# A minibinder for an abasic site processing protein

Our target is an abasic site processing protein from Erysipelotrichaceae, or possibly one domain of it. The site we are looking at is a stretch of beta strand with its neighboring strands and loops, where positively charged and hydrophobic side chains sit close together.

Here is the target: MCGRFLMNEEALAAVENFVKIPRLIQGQLDLGMIFPSNPSLVIYEDGNDFKAGIKHFGFLSEKLKKRIINARAETIEEKWMFKNAFHHQRCVIPCALFYEWNSAKERISFTENGHPVMYLAGIWMKDDFVILTTEANSSMERFHHRMPLILTKEQSEEWILNYSEASKLLGIIPPALRYHIDTPKQATLF

And here is our starting minibinder, 64 residues long: MLDDDDVSFVALEPNPNPRLPYVLYLWSRDVESQARFEITEEEEREFERDPRRAIRYLLRRARR

Computed backbone of the complex, before any changes:
């Protein structure tokens, strides 16, 4: 899984069907490409309800002195760093699409057809989040063997509010994705 | 070439290759530079135990 995804106006508007985004929070969002350490919109629990807020991509590990950007769905309940957050501090990260690079260094965009927003399963600690990764499904495996754990809105509600349901969601197969191979970066052509 | 002091972000994933069952991803702060290492189970255990030393070893090995 790469660490880059896109937030745009259409996805942001679609989030309003899930949770009210306070005007102050909207004013703090920078739409566009989001990569590690960047702030992102995050949806999480507030008193058995949903809250939209801003958190930063990746957990700062004191042992590593670097940011860890993912948690593997297969081992999240076993890893000391993630276990408590998975039990108590689940979130979802809305995005319009995410990116991967193929062996030819071409950027590939992944979308869910018919859905202006995807919800990436995550966990949070203080002001930081990580996204969960899982085995790539047949729509993505030819490009990369891992993919984000992607939830529907209804699955996201259970993920956030209900540990028992969230534990079951760790093993789901994400929805099929559409892809588009973008033009390679042309920073130096001379 | 990515140097240890330039690494800001890390991901560790399973890899379907049983001889190299993990892949470690490293990125620079601007995410324009990256390194990718398919690693053994023993190397993964070393990463869990002493991640800074493990990263330094892998980066040095790549320079050879």
């Amino acid at each position: 899984m790469c660490g880059r995804f896109l937030m745009n106006e259409e996805a942001l508007a679609a989030v309003e069907n899930f949770v009210k985004i306070p005007r102050l929070i909207q004013g703090q969002l920078d739409l566009g490409m989001i990569f590690p350490s960047n702030p992102s919109l995050v949806i999480y629990e507030d008193g058995n309800d949903f809250k939209a807020g801003i958190k930063h991509f990746g957990f700062l590990s004191e042992k590593l002195k670097k940011r860890i950007i993912n948690a593997r769905a297969e081992t999240i309940e076993e890893k000391w760093m993630f276990k408590n957050a998975f039990h108590h501090q689940r979130c979802v990260i809305p995005c319009a699409l995410f990116y991967e690079w193929n062996s030819a260094k071409e950027r590939i965009s992944f979308t869910e057809n018919g859905h202006p927003v995807m919800y990436l399963a995550g966990i949070w600690m203080k002001d930081d989040f990580v996204i969960l990764t899982t085995e790539a499904n047949s729509s993505m495996e030819r490009f990369h063997h891992r993919m984000p754990l992607i939830l529907t809105k209804e699955q996201s509600e259970e993920w956030i509010l209900n540990y028992s349901e969230a534990s079951k969601l760790l093993g789901i197969i994400p929805p099929a994705l559409r892809y588009h191979i973008d033009t390679p970066k042309q920073a130096t052509l001379f | 070439m990515l140097d240890d002091d330039d690494v800001s972000f890390v991901a560790l994933e399973p890899n379907p290759n049983p001889r190299l069952p993990y892949v470690l991803y490293l990125w620079s702060r601007d995410v324009e530079s990256q390194a990718r290492f398919e690693i053994t189970e023993e190397e993964e255990r070393e990463f869990e135990r002493d991640p800074r030393r493990a990263i330094r070893y892998l980066l040095r090995r790549a320079r050879r």

Every structure and binding effect we discuss is computed rather than measured.

In the starting model, the binder's first strand pairs with the target, binder S8 and V10 making backbone hydrogen bonds to target R67 and, for V10, to target I69 too. A second strand, loops and two helices add contacts around it. Each design makes one mutation in the best design so far, which we call the parent.

## The first strand and the loop facing target F35

We begin with P14R, at the end of the binder's first strand. The proline rests against target R72 and R146, and its backbone hydrogen bonds to target H145. P14R is predicted to weaken binding greatly, so we keep the parent. The model finds no reliable placement for this design. An arginine beside two target arginines may be awkward, but we have no contacts to confirm that.

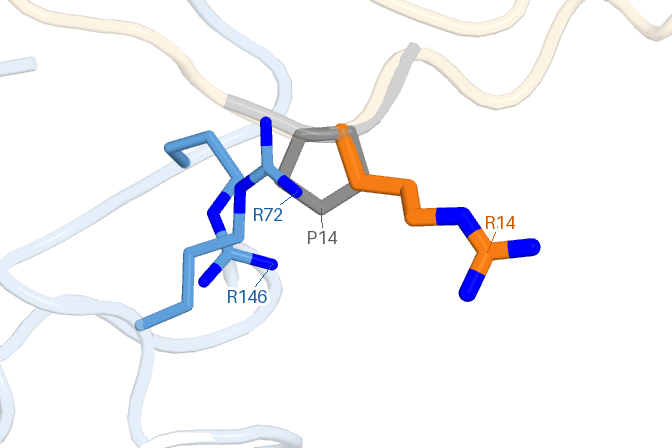
P14R beside target R72 and R146, with the old side chain in gray, the new one in orange and target residues in blue. Only one of the repeated predictions is pictured each time, with dashes for its possible hydrogen bonds; the text follows the consensus of the predictions, so the two can differ.

Next is V31M, in a binder loop. The valine touches target R4 and F35, with a backbone hydrogen bond to that arginine. In the model, this mutation seems to help binding, and it becomes our parent. Methionine gives up the hydrogen bond but keeps both packing partners and reaches target P36. Elsewhere, binder E44 and E48 gain salt bridges to target K79 and R72 respectively, binder I55 meets target L64, and binder E48 loses a backbone hydrogen bond to target K63. The longer, flexible side chain probably covers this patch better.

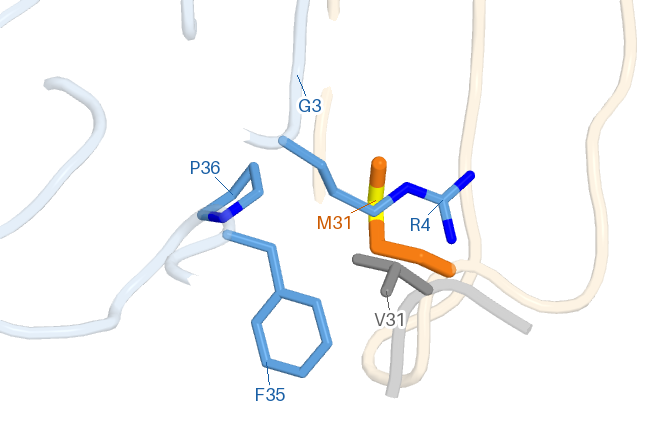
V31M with target G3, R4, F35 and P36.

Back on the first strand, consider L12V. In this parent, the leucine lies against target R72 and its backbone bonds to target N70. The predicted effect is neutral for binding, and leucine stays. Valine keeps both interactions, while other contacts reshuffle: for example, binder E44 replaces E48 as the salt bridge partner of target R72. A shorter hydrophobic side chain apparently suffices.

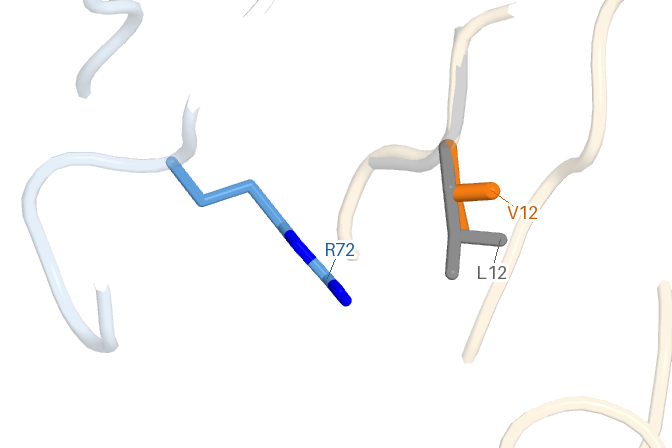
L12V next to target R72.

## The surface around target L64

Now look at the binder's second helix and R52Y. The arginine leans on target K63 and L64. Introducing tyrosine leaves the computed affinity about the same, so the parent stands. Tyrosine touches only target L64, and binder P51 also loses contact with target K63. Trading one bulky side chain for another seems to offer little here.

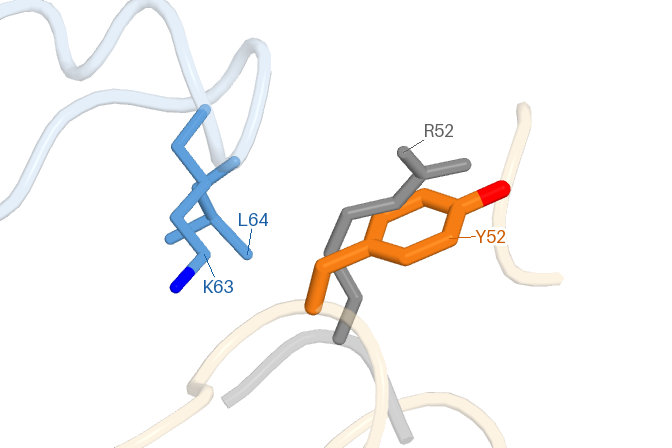
R52Y alongside target K63 and L64.

What about V10Q? This first-strand valine contacts target L64 and K66 while its backbone pairs with target R67 and I69. V10Q sharply weakens predicted binding, and we set it aside. No trustworthy bound structure emerges, so we can only infer the reason. Valine is nonpolar and branched close to the backbone, which suits a strand; glutamine puts a flexible, polar group in its place.

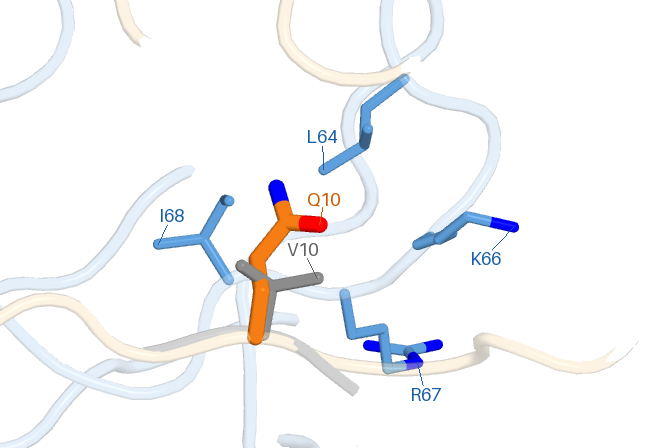
V10Q laid onto the parent's pose, with target L64, K66, R67 and I68.

With P51K we return to the second helix, where the proline sits against target K63 and L64. This mutation seems to hurt modelled binding badly, so proline stays. Here too the binder's placement is uncertain. Plausibly, the compact ring fits this surface and shapes the helix, whereas lysine brings a long, positive side chain close to a target lysine.

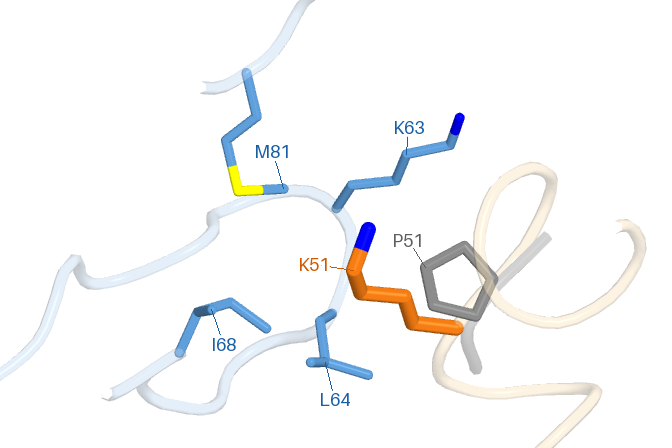
P51K laid onto the parent's pose, with target K63, L64, I68 and M81.

One residue along, R52A shortens the arginine that touches target K63 and L64. The computed effect is favorable for binding, and we carry R52A forward with V31M. Alanine only grazes target L64. Binder V10 also loses its contact with that leucine, and binder P51 its contact with target K63, so the contacts don't explain the gain. Removing positive charge near target lysines might help, but tyrosine does that too without benefit, which suggests that small size matters.

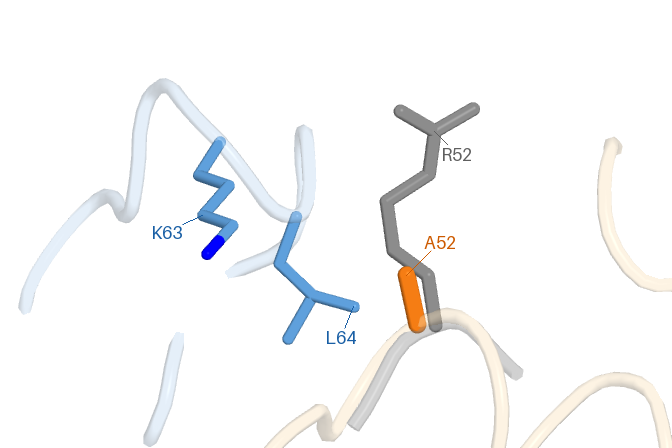
R52A with target K63 and L64.

## Along the paired strand

Our next design is F9I. The phenylalanine, on the first strand, spreads across target P36, S37, R67 and I69. Introducing isoleucine decreases the predicted affinity, and we keep the parent. Of those partners, isoleucine holds only target P36 and I69. Farther along, binder E13 trades its hydrogen bonds with target N70 and T133 for one with target H144. A branched aliphatic group probably cannot span what the flat ring covers.

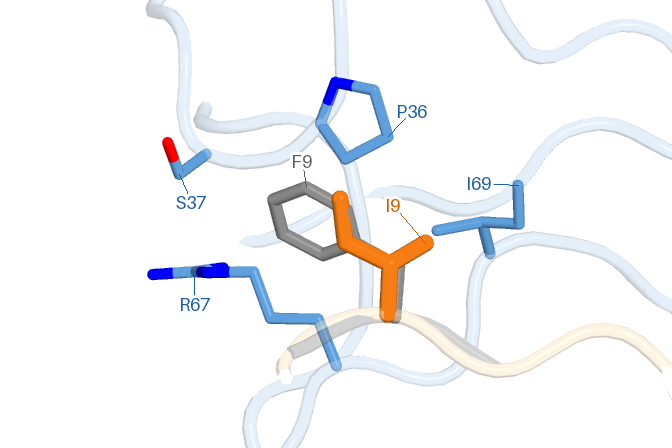
F9I among target P36, S37, R67 and I69.

Now P14R comes up again, in the parent carrying V31M and R52A. The proline still contacts target R72 and R146, with its backbone bonded to target H145. This time the mutation leaves predicted binding essentially unchanged, and it is not adopted. Arginine keeps the backbone bond and lies against target E74, though it sits near the like charge of target R146. Those influences may offset each other. Notice that the same mutation fares differently in two parents, perhaps because a better interface elsewhere can absorb the change.

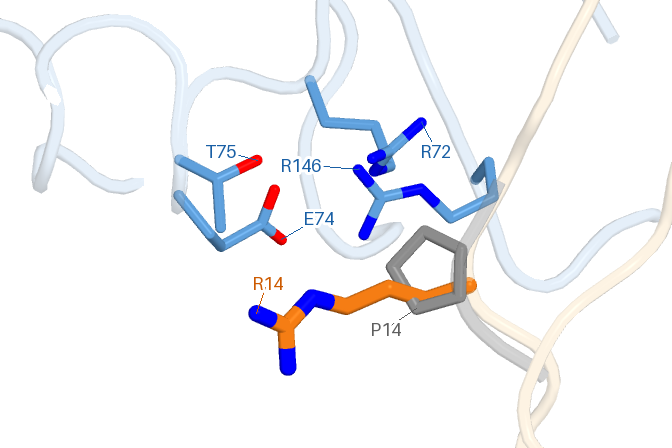
P14R with target R72, E74, T75 and R146.

F9Y adds a hydroxyl to the ring that covers target P36, S37, R67 and I69. It seems not to matter for modelled binding, so phenylalanine remains. Tyrosine packs against target P36 and R67, and hydrogen bonds to target S37 and the backbone of target P36. The new bonds may only repay the lost contact with target I69 and the cost of taking a hydroxyl out of water.

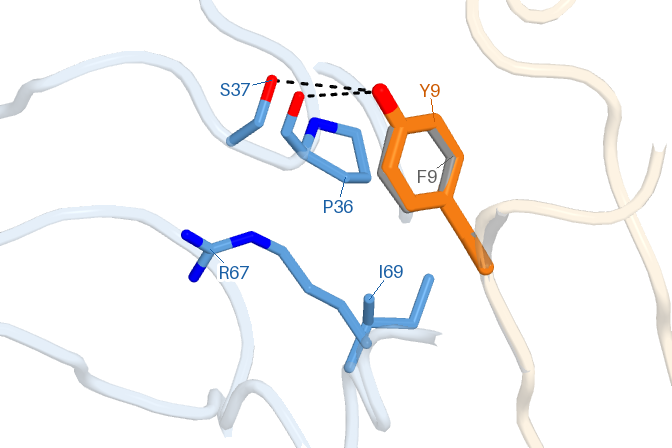
F9Y beside target P36, S37, R67 and I69.

F9G takes the side chain away from that same patch altogether. The predicted effect is strongly unfavorable, and the parent is retained. Glycine barely brushes target R67, and binder L12 loses its backbone bond to target N70. Lost packing and a floppier strand are both likely causes. So at this position the two aromatic rings do best, isoleucine does worse, and glycine far worse.

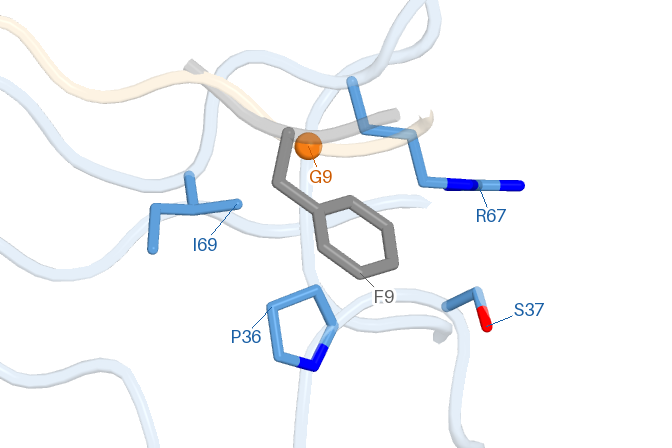
F9G with target P36, S37, R67 and I69.

Farther down the strand we have E13D. The glutamate hydrogen bonds to target N70 and T133, packs against target T133 and R146, and forms a salt bridge with that arginine. Introducing aspartate leaves the expected affinity about where it is, and we stay with glutamate. The shorter acid keeps both hydrogen bonds and the salt bridge, although it no longer packs against target T133. This suggests that the carboxylate matters more than the exact reach.

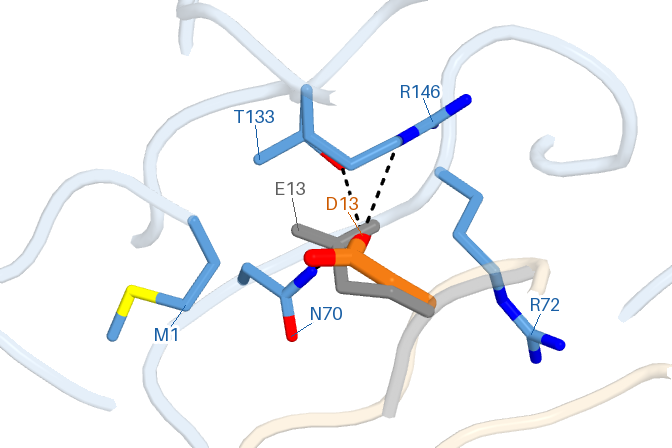
E13D among target M1, N70, R72, T133 and R146.

## The loop at position 31 and the second strand

M31I changes the loop methionine that lies across target R4, F35 and P36. It is predicted to weaken binding a great deal, so methionine stays. Isoleucine touches target R4 and F35 but misses P36, just as valine does. Binder F9 also loses target I69, and binder L12 its backbone bond to target N70. Both branched residues thus point to the same inference: this position benefits from methionine's reach.

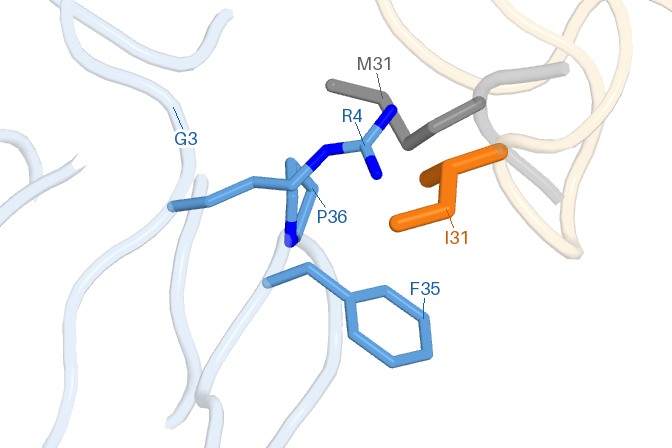
M31I beside target G3, R4, F35 and P36.

On the second strand, V23K replaces a valine that only skims target H145. In the prediction it seems to hurt binding, and we drop it. Lysine finds no lasting partner, while binder L12 and E13 lose their hydrogen bonds to target N70, and E13 its bond to target T133. The valine may support the binder's own sheet, helping to position the first strand.

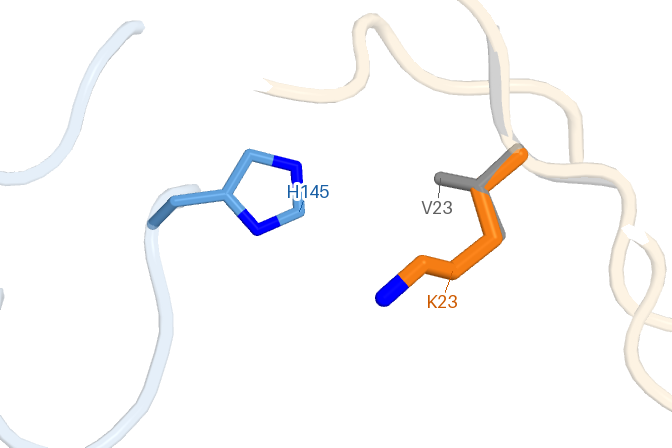
V23K near target H145.

## The contacts with target K66 and H145

Now take V10A. In this parent, the first-strand valine contacts target K66 and I68, and its backbone pairs with target R67 and I69. The computed effect is very unfavorable for binding, so we keep valine. The model cannot place this design with confidence. With both alanine and glutamine faring so poorly, the position likely needs hydrophobic bulk and a preference for strand geometry.

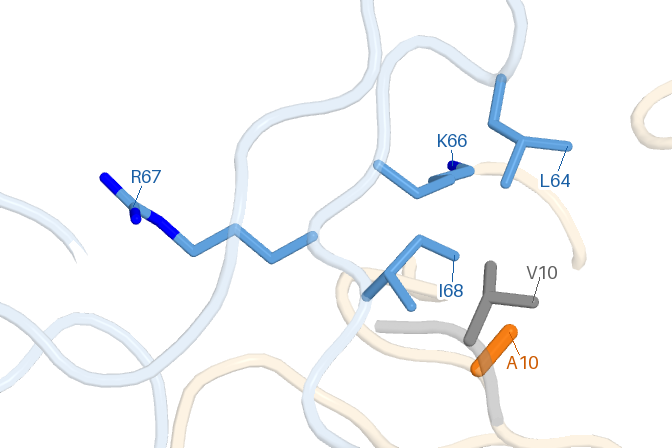
V10A with target L64, K66, R67 and I68.

V7Q sits in the loop just before the first strand, where valine both rests on target K66 and makes a backbone hydrogen bond to it. Introducing glutamine greatly decreases predicted affinity, and the parent stands. The backbone bond survives but the packing goes, and binder E13 shifts from target N70 and T133 toward target M1 and H144. Valine may anchor the entrance to the strand, with consequences well along it.

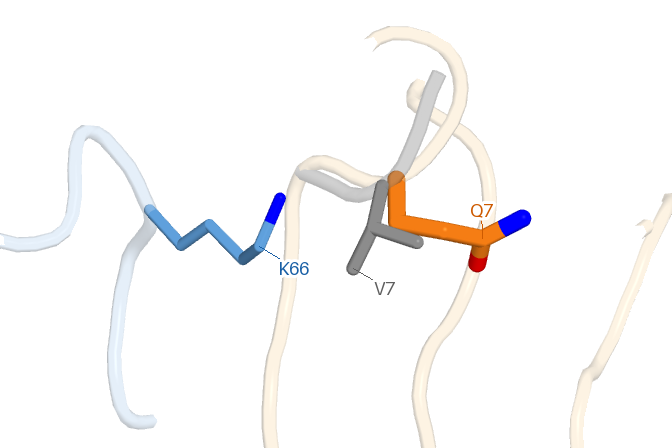
V7Q next to target K66.

In the loop just beyond the strand, N15F replaces an asparagine that hardly reaches target H145. The mutation leaves modelled binding about the same, and we don't carry it forward. Phenylalanine does settle against that histidine, but a contact at the rim probably buries too little to count.

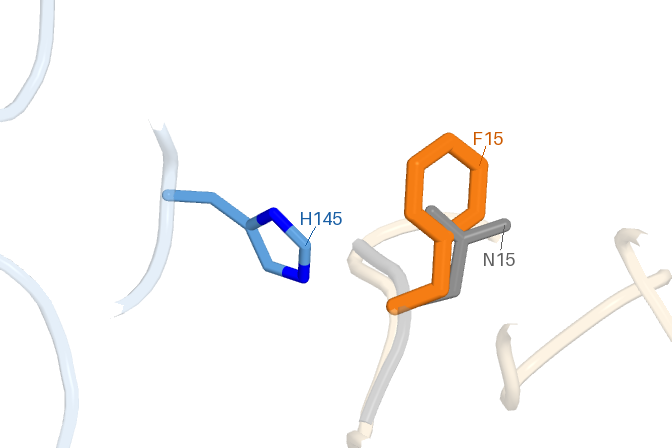
N15F beside target H145.

## The interface as a whole

The best design carries V31M and R52A. It is predicted to bind far better than the starting design, and its modelled interface is confident.

Here is its sequence: MLDDDDVSFVALEPNPNPRLPYVLYLWSRDMESQARFEITEEEEREFERDPARAIRYLLRRARR

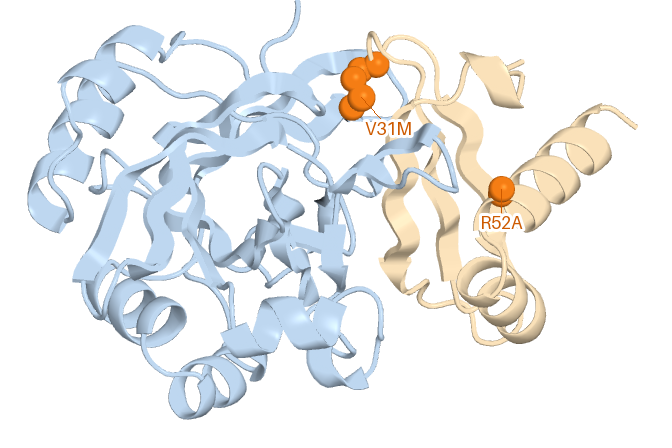
The whole final complex, with the target in pale blue, the binder in pale orange and the changed side chains, binder M31 and A52, as orange spheres.

So what does this target want? The predictions favor a binder strand paired with the backbone of target R67 and I69, with valine at binder positions 7 and 10 against target K66, and an aromatic ring at binder position 9 over target P36. At binder position 13, either acid serves to engage target N70, T133 and R146. Around that strand, they favor methionine at binder position 31, proline at 51, a small alanine at 52, and valine kept at 23.

They disfavor glutamine at binder positions 7 and 10, alanine at 10, losing the ring at 9, shorter branched side chains at 31, and lysine at 23 or 51. Proline is the safer choice at 14, where tolerance of arginine depends on the parent. Valine at 12 and phenylalanine at 15 are accepted, but bring no predicted gain.